The target was Moesin/ezrin/radixin homolog 1, with the sequence: MPKAVNVRVTTIDAELEFAIQPNTTGKQLFDQVVKTIGLREIWFFGLQYTDTKSFSTWLKLNKKVMVQDVKKESPLQFKFRAKFYPEDVAEELIQDITLRLFYLQVLSVDTHDGWTIGKYLNFNCQQQ

The starting antibody Fv, its heavy (H:) and light (L:) chains each numbered sequentially, was: VH: QVQLQESGPGLVKPSQTLSLTCSFSGFSLSTMLKGVGWIRQPSGKGLEWLAYITSDDKKYYNPSLKSRLTISKDTSKNQVSLKITSVTAADTAVYFCARIVVRVRDYWGQGTLVTVSS VL: DIQMTQSTSSLSASVGDRVTITCRASQRIGSELAWYQQKPGKAVKLLIYYRLYLQSGVPSRFSGSGSGTDYTLTISSLQQEDFATYFCQQSRSNSFTFGQGTKLEIK

Predicted complex (target, then binder):
Amino acid sequence: MPKAVNVRVTTIDAELEFAIQPNTTGKQLFDQVVKTIGLREIWFFGLQYTDTKSFSTWLKLNKKVMVQDVKKESPLQFKFRAKFYPEDVAEELIQDITLRLFYLQVLSVDTHDGWTIGKYLNFNCQQQ
Amino acid sequence: QVQLQESGPGLVKPSQTLSLTCSFSGFSLSTMLKGVGWIRQPSGKGLEWLAYITSDDKKYYNPSLKSRLTISKDTSKNQVSLKITSVTAADTAVYFCARIVVRVRDYWGQGTLVTVSS
Amino acid sequence: DIQMTQSTSSLSASVGDRVTITCRASQRIGSELAWYQQKPGKAVKLLIYYRLYLQSGVPSRFSGSGSGTDYTLTISSLQQEDFATYFCQQSRSNSFTFGQGTKLEIK
């Protein structure tokens, strides 16, 4: 078997650990995370990493994890966060895990954690 | 620290328009996914939501009262206002404002009593 | 329209008691339930959101449970400051209806 790479993915309220292969794509890692936490409303979320220049960057799902400029450490560190929000949060979110993740993330923005949900007037983004 | 405070007329005569203002601090409606809403409580009775407004200016009204309600915000002043037209004795209540984050009313003001009496 | 029913309007208890307050929804609301505490002359306080989660600053003796249409707020060891009125609220629909309240009084 090819040598596995250890990965830690943090949601707002949990830490998840995975082993991935050197050729694992961002989509494959993302799919493992959402399966593990039981999230079905996946369109709003992405994986964020710190690059080698210390900037926060969204993982490209259509590329291999290991070819992206992720800060070298063991395990590799990712944050599972909402990237987009729906036009009508009051009516569009159904799952309790989705609601909780959005709620906690909005609260964390008020605490100067250095992470901000982007404004989007129309929800048309897919996990691509 | 999040705080909200209601202000209103105290006494209003029947058929007049009731105007309420919620002044808040510790957050802004210039940022996404937040809102401010109004809830009332008649003496010795339960709570009834009235309206709320979001940071992106979406407005929601209790359907049973919608024809009489107008909600608005002044983001630069951190204020949200509610008007209720054609008031009757049934509108006598304590009026609260509250912050809303993802359907949760996490901080409330202390309330202001409004009495409708001739 | 989703109706919320708190069948007990008043409940008497002593300091140290375990207290249970119930709330029933007219249809399934999933995790879209919150519990609030109200004392005279004070701002209403959020205790529990999304059925289960304790709001920051709320003592751990408070907990939420239930599913489907039947929900419960529990106070594991009642304190003097817990004598108040407790309301449930659904957030499943844009009607956001409240229960009628349960007043917790000193026995």

Nothing here was measured; every structure and outcome is a computed prediction.

## Step 1: H:M32

The variant with M to P at position H:32 was a keeper, predicted to bind better, and became the working design. In CDR-H1, proline rested against target Y85 and I117, just as methionine had. Elsewhere, L:R92 gained a hydrogen bond to the backbone of target A90, while H:R103 lost its bonds to the backbone of target A90 and L93. These contacts did not clearly explain the gain; proline may have stiffened the loop in a useful shape.

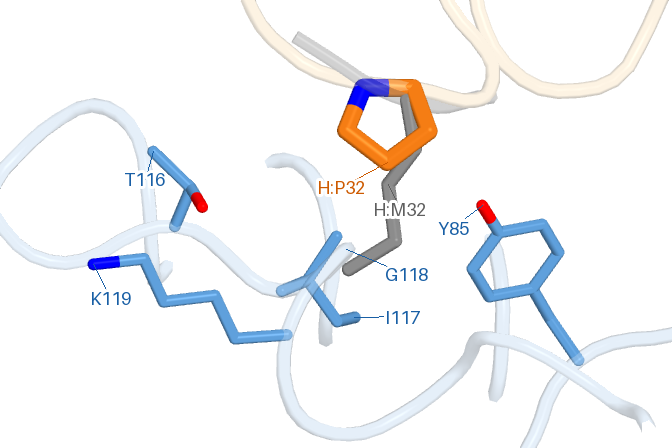
M to P at position H:32, with the old side chain gray, the new one orange, and target residues, including Y85 and I117, blue. Throughout, dashed lines are the polar contacts of just the one model drawn; some don't hold up in repeat predictions, and the text doesn't count them.

## Step 2: H:D106 and L:Y49

Combining D to G at position H:106 with Y to H at position L:49 gave a large predicted regression from the working design. H:D106 had hydrogen-bonded to target Y103, while the framework residue L:Y49 had leaned on that same ring and hydrogen-bonded to target R100. The variant could not be placed reliably on the target. Glycine may have loosened CDR-H3, or histidine may have lacked tyrosine's reach.

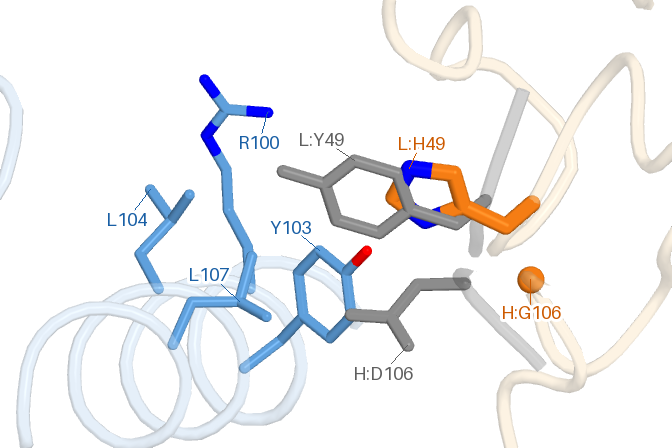
D to G at position H:106 and Y to H at position L:49, with target R100, Y103, L104 and L107.

## Step 3: H:K34 and H:V101

The predicted effect of K to V at position H:34 plus V to M at position H:101 was neither stronger nor weaker binding, so the pair was set aside. H:V34 lost lysine's salt bridge to target D110 and only grazed target V106. H:M101 met the same target residues as valine had: Y103, V106 and L107. Either the bridge mattered little or the changes offset each other.

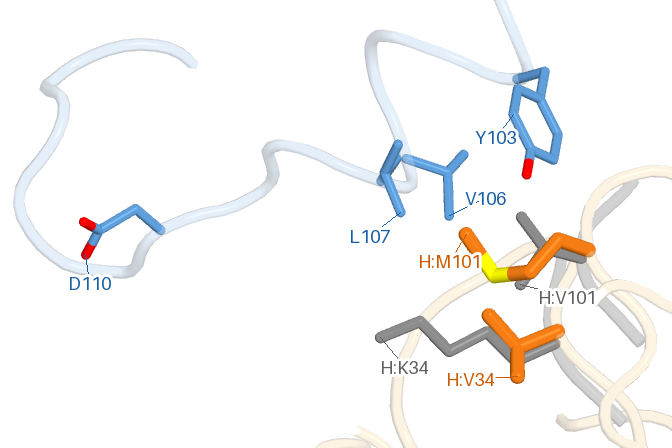
K to V at position H:34 and V to M at position H:101, with target Y103, V106, L107 and D110.

## Step 4: H:R99

The variant with R to Y at position H:99 was predicted to bind far worse. This CDR-H3 arginine had formed a salt bridge with target D110, which neutral tyrosine could not replace. No dependable model of the new complex emerged, so the cause stayed uncertain: the charge may have mattered, or arginine's shape may have supported the loop.

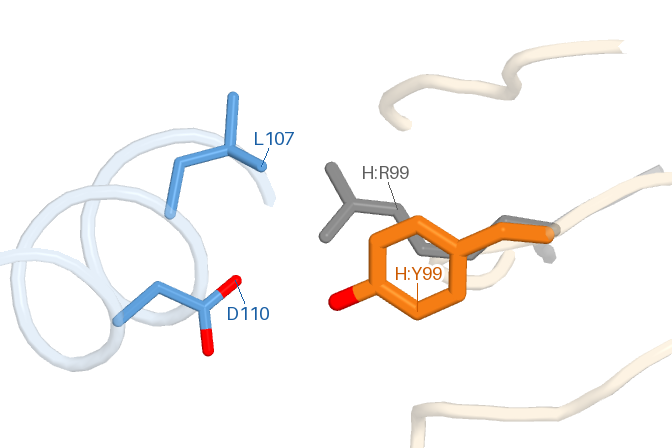
R to Y at position H:99, overlaid on the earlier design's pose, with target L107 and D110.

## Step 5: L:Y50

With Y to L at position L:50, the modelled interaction was about as strong as before, and tyrosine stayed. Leucine still lay against target L99 and R100 but no longer reached Y103. Other contacts were traded, including a salt bridge gained between H:D56 and target K119 and one lost between L:R51 and target D96. A smaller hydrophobic side chain apparently sufficed at this CDR-L2 position.

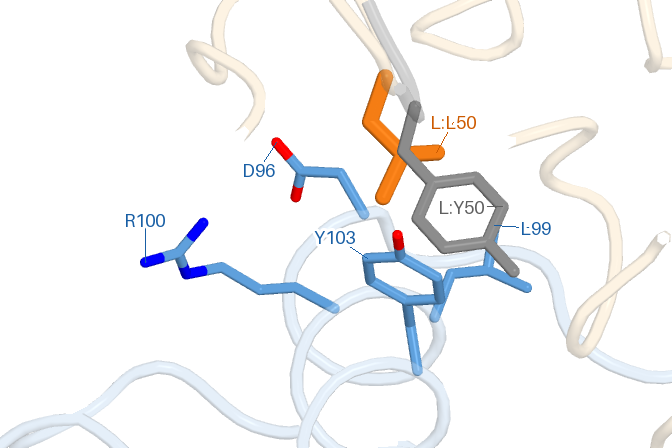
Y to L at position L:50, with target D96, L99, R100 and Y103.

## Step 6: L:E32

After E to Y at position L:32, the binder showed a large gain in predicted affinity and became the working design. Glutamate in CDR-L1 had contacted only target L99. Tyrosine covered target V89, A90 and L99 and hydrogen-bonded to the backbone of V89 and L93. A ring probably suited this nonpolar patch better than a charge, with the hydroxyl satisfying exposed backbone groups.

Nearby, L:S31 and L:Y53 gained hydrogen bonds to the backbone of target I94 and I97, respectively. L:R92 exchanged its bond to target A90 for a salt bridge with target E91.

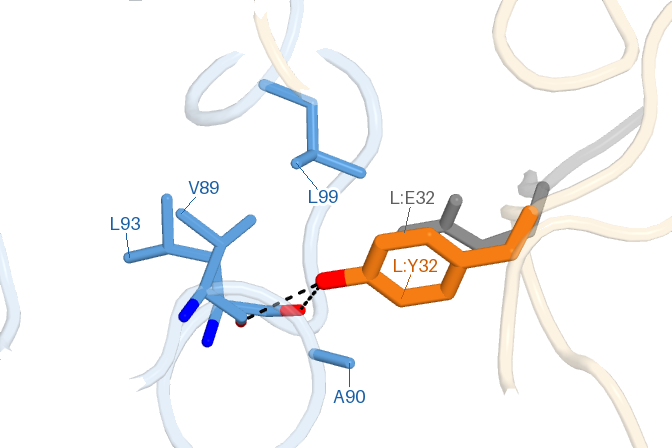
E to Y at position L:32, with target V89, A90, L93 and L99.

## Step 7: L:Y53

The variant with Y to K at position L:53 was one to drop, with weaker predicted binding. The CDR-L2 tyrosine had rested on target D96 and R100 and hydrogen-bonded to the backbone of I97. Lysine kept only the contact with target R100, bringing two positive charges together. Repulsion and the missing ring plausibly both contributed.

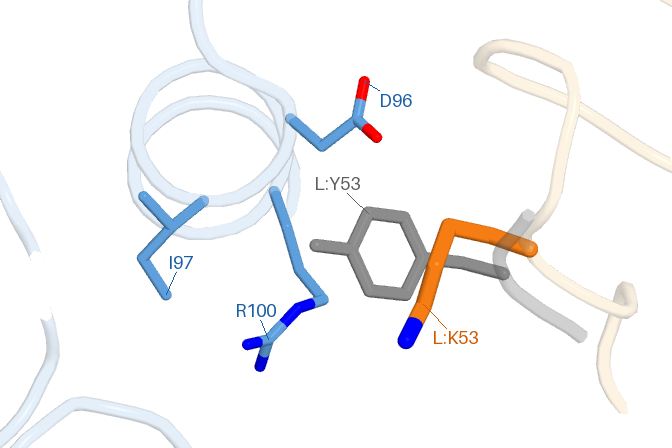
Y to K at position L:53, with target D96, I97 and R100.

## Step 8: L:Y49

Changing Y to W at position L:49 left predicted binding level with the working design, which was retained. Tryptophan gave up the hydrogen bond to target R100 but spread across R100, Y103 and L104. Some other contacts disappeared, including that of L:Y50 with target R100. The broader ring may have repaid roughly what it cost.

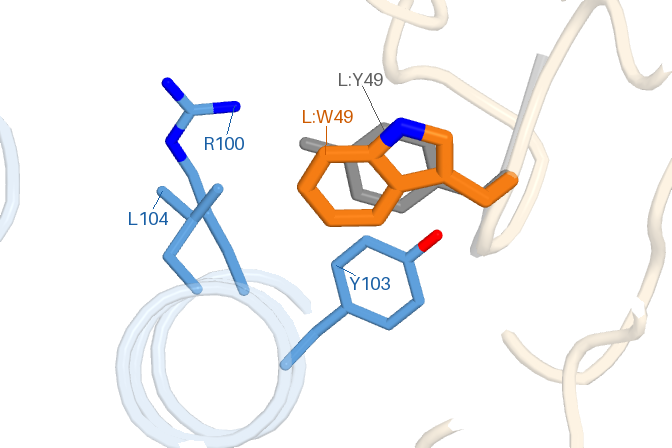
Y to W at position L:49, with target R100, Y103 and L104.

## Step 9: L:Y53

The expected effect of Y to F at position L:53 was that binding neither strengthened nor weakened, and the change was not kept. Phenylalanine still lay against target D96 and R100, without the hydrogen bond to the I97 backbone. Read alongside the lysine variant, this suggested that the uncharged ring mattered more than its hydroxyl.

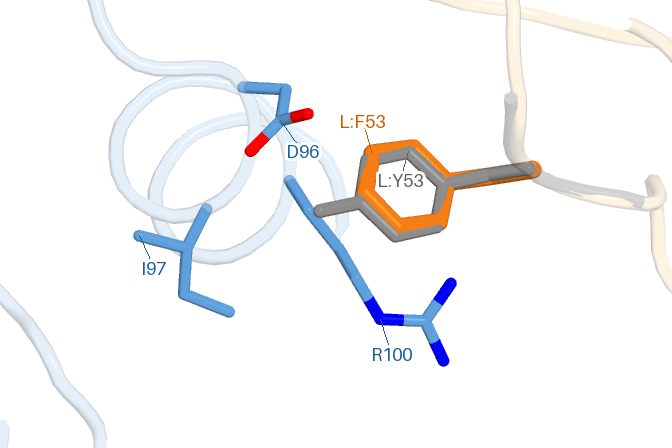
Y to F at position L:53, with target D96, I97 and R100.

## Step 10: H:S28 and L:Y32

The variant with S to E at position H:28 and Y to F at position L:32 was predicted to bind worse. H:S28 had only brushed target D110, and glutamate found no lasting partner. L:F32 preserved the packing against target V89, A90 and L99 but lost the backbone hydrogen bonds. The missing hydroxyl was a plausible cause, although the added negative charge could not be excluded.

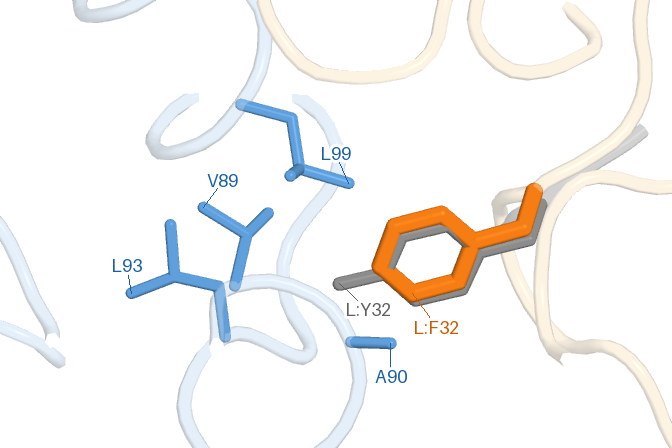
Y to F at position L:32, with target V89, A90, L93 and L99.

## Step 11: H:P32 and L:Y32

With P to L at position H:32 and Y to L at position L:32, the modelled interaction was severely undermined. H:L32 lost proline's contact with target Y85 and merely skimmed V106, G118 and K119. L:L32 still met target A90 and L99, but neither packed against V89 nor bonded to the backbone. Both changes removed residues that had helped earlier, so either could have driven the loss.

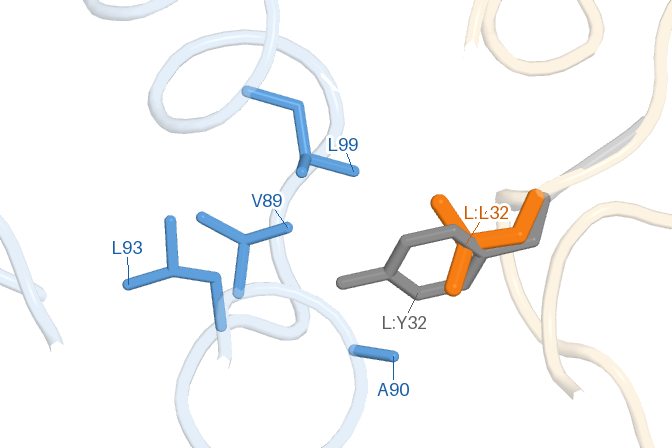
Y to L at position L:32, with target V89, A90, L93 and L99.

## Step 12: H:R99 and H:D106

After R to K at position H:99 and D to P at position H:106, the binder showed a large loss in predicted affinity. In the working design, H:R99 now only grazed target L107, and H:D106 only grazed target Y103 and L107. Such faint contacts did not explain the loss, and the variant had no trustworthy bound structure. Since lysine preserved the charge at H:99, a disturbed CDR-H3 shape was a reasonable guess.

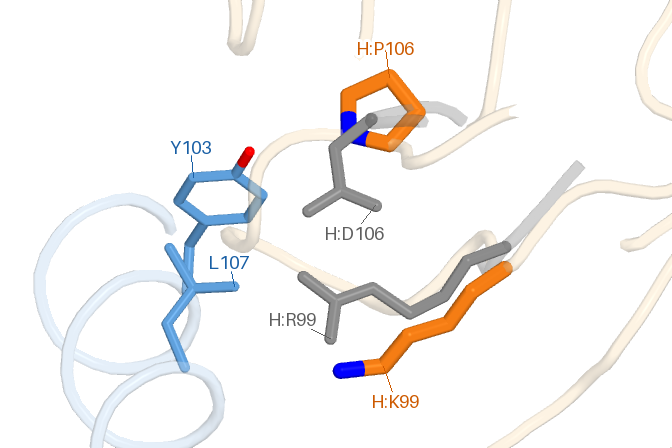
R to K at position H:99 and D to P at position H:106, overlaid on the earlier design's pose, with target Y103 and L107.

## Step 13: H:L33

The variant with L to V at position H:33 was dropped, as its computed binding was weaker. Leucine in CDR-H1 had nestled among target Y85, F102 and V106. Valine, shorter by a carbon, kept Y85 and V106 but missed F102. This hydrophobic patch seemed to need leucine's reach.

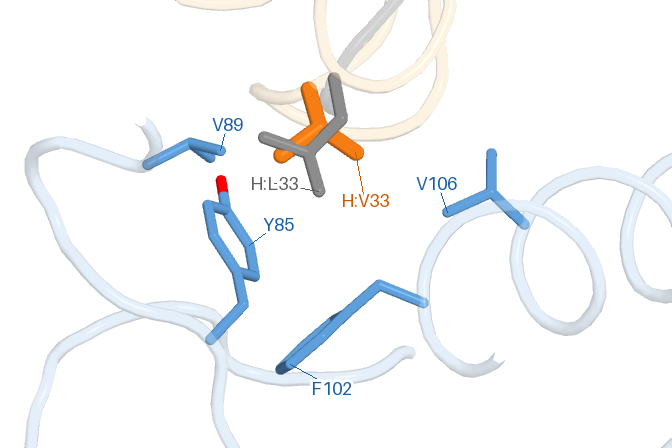
L to V at position H:33, with target Y85, V89, F102 and V106.

## Step 14: H:K34 and L:L52

Pairing K to V at position H:34 with L to R at position L:52 gave a predicted improvement on the working design, and both changes were kept. H:V34 again gave up the salt bridge to target D110 and most contact with V106. In CDR-L2, leucine had scarcely reached target D96, whereas L:R52 lay against it and formed a salt bridge. H:L33 also gained contact with target W115. The new charge pair was an attractive explanation, but neither change was tested alone.

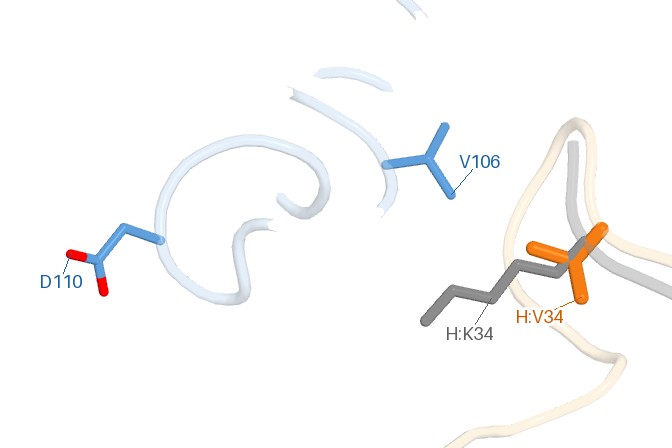
K to V at position H:34, with target V106 and D110.

## What the target wanted

The best design came from step 14 and was predicted to bind far better than the start. It carried M to P at position H:32, K to V at position H:34, E to Y at position L:32 and L to R at position L:52.

Its sequence was: VH: QVQLQESGPGLVKPSQTLSLTCSFSGFSLSTPLVGVGWIRQPSGKGLEWLAYITSDDKKYYNPSLKSRLTISKDTSKNQVSLKITSVTAADTAVYFCARIVVRVRDYWGQGTLVTVSS VL: DIQMTQSTSSLSASVGDRVTITCRASQRIGSYLAWYQQKPGKAVKLLIYYRRYLQSGVPSRFSGSGSGTDYTLTISSLQQEDFATYFCQQSRSNSFTFGQGTKLEIK

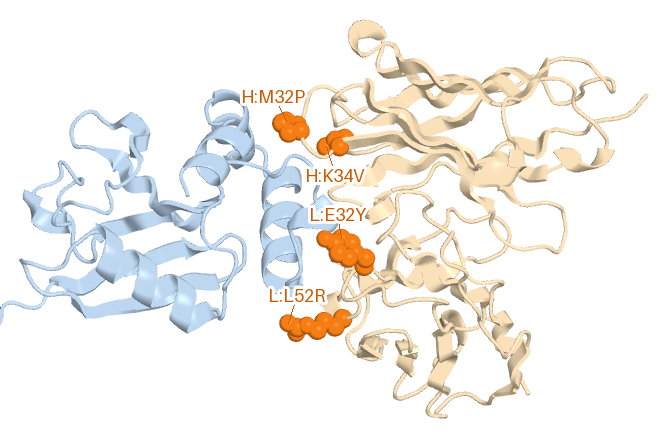
The whole final complex, with the target pale blue, the binder pale orange, and side chains that differ from the start as orange spheres.

The predictions favored hydrophobic coverage of a mostly helical site. In the confidently modelled final interface, H:P32 and H:L33 sat against target Y85 and W115, while H:V101, H:V102 and H:V104 together covered target V89, F102, Y103, V106 and L107. The clearest gain came from tyrosine at L:32, which offered both a ring for target V89, A90 and L99 and a hydroxyl for the adjacent backbone.

Around this core, the favored design matched the target's charges: L:R51 and L:R52 paired with target D96, and L:R92 with target E91. Beside target R100, uncharged side chains fared well, with tryptophan tolerated at L:49, leucine at L:50 and phenylalanine at L:53.

The predictions argued against lysine at L:53, a shorter side chain at H:33 and tyrosine at H:99. They also discouraged replacing L:Y32 or putting glycine or proline at H:106, although that evidence came from paired changes.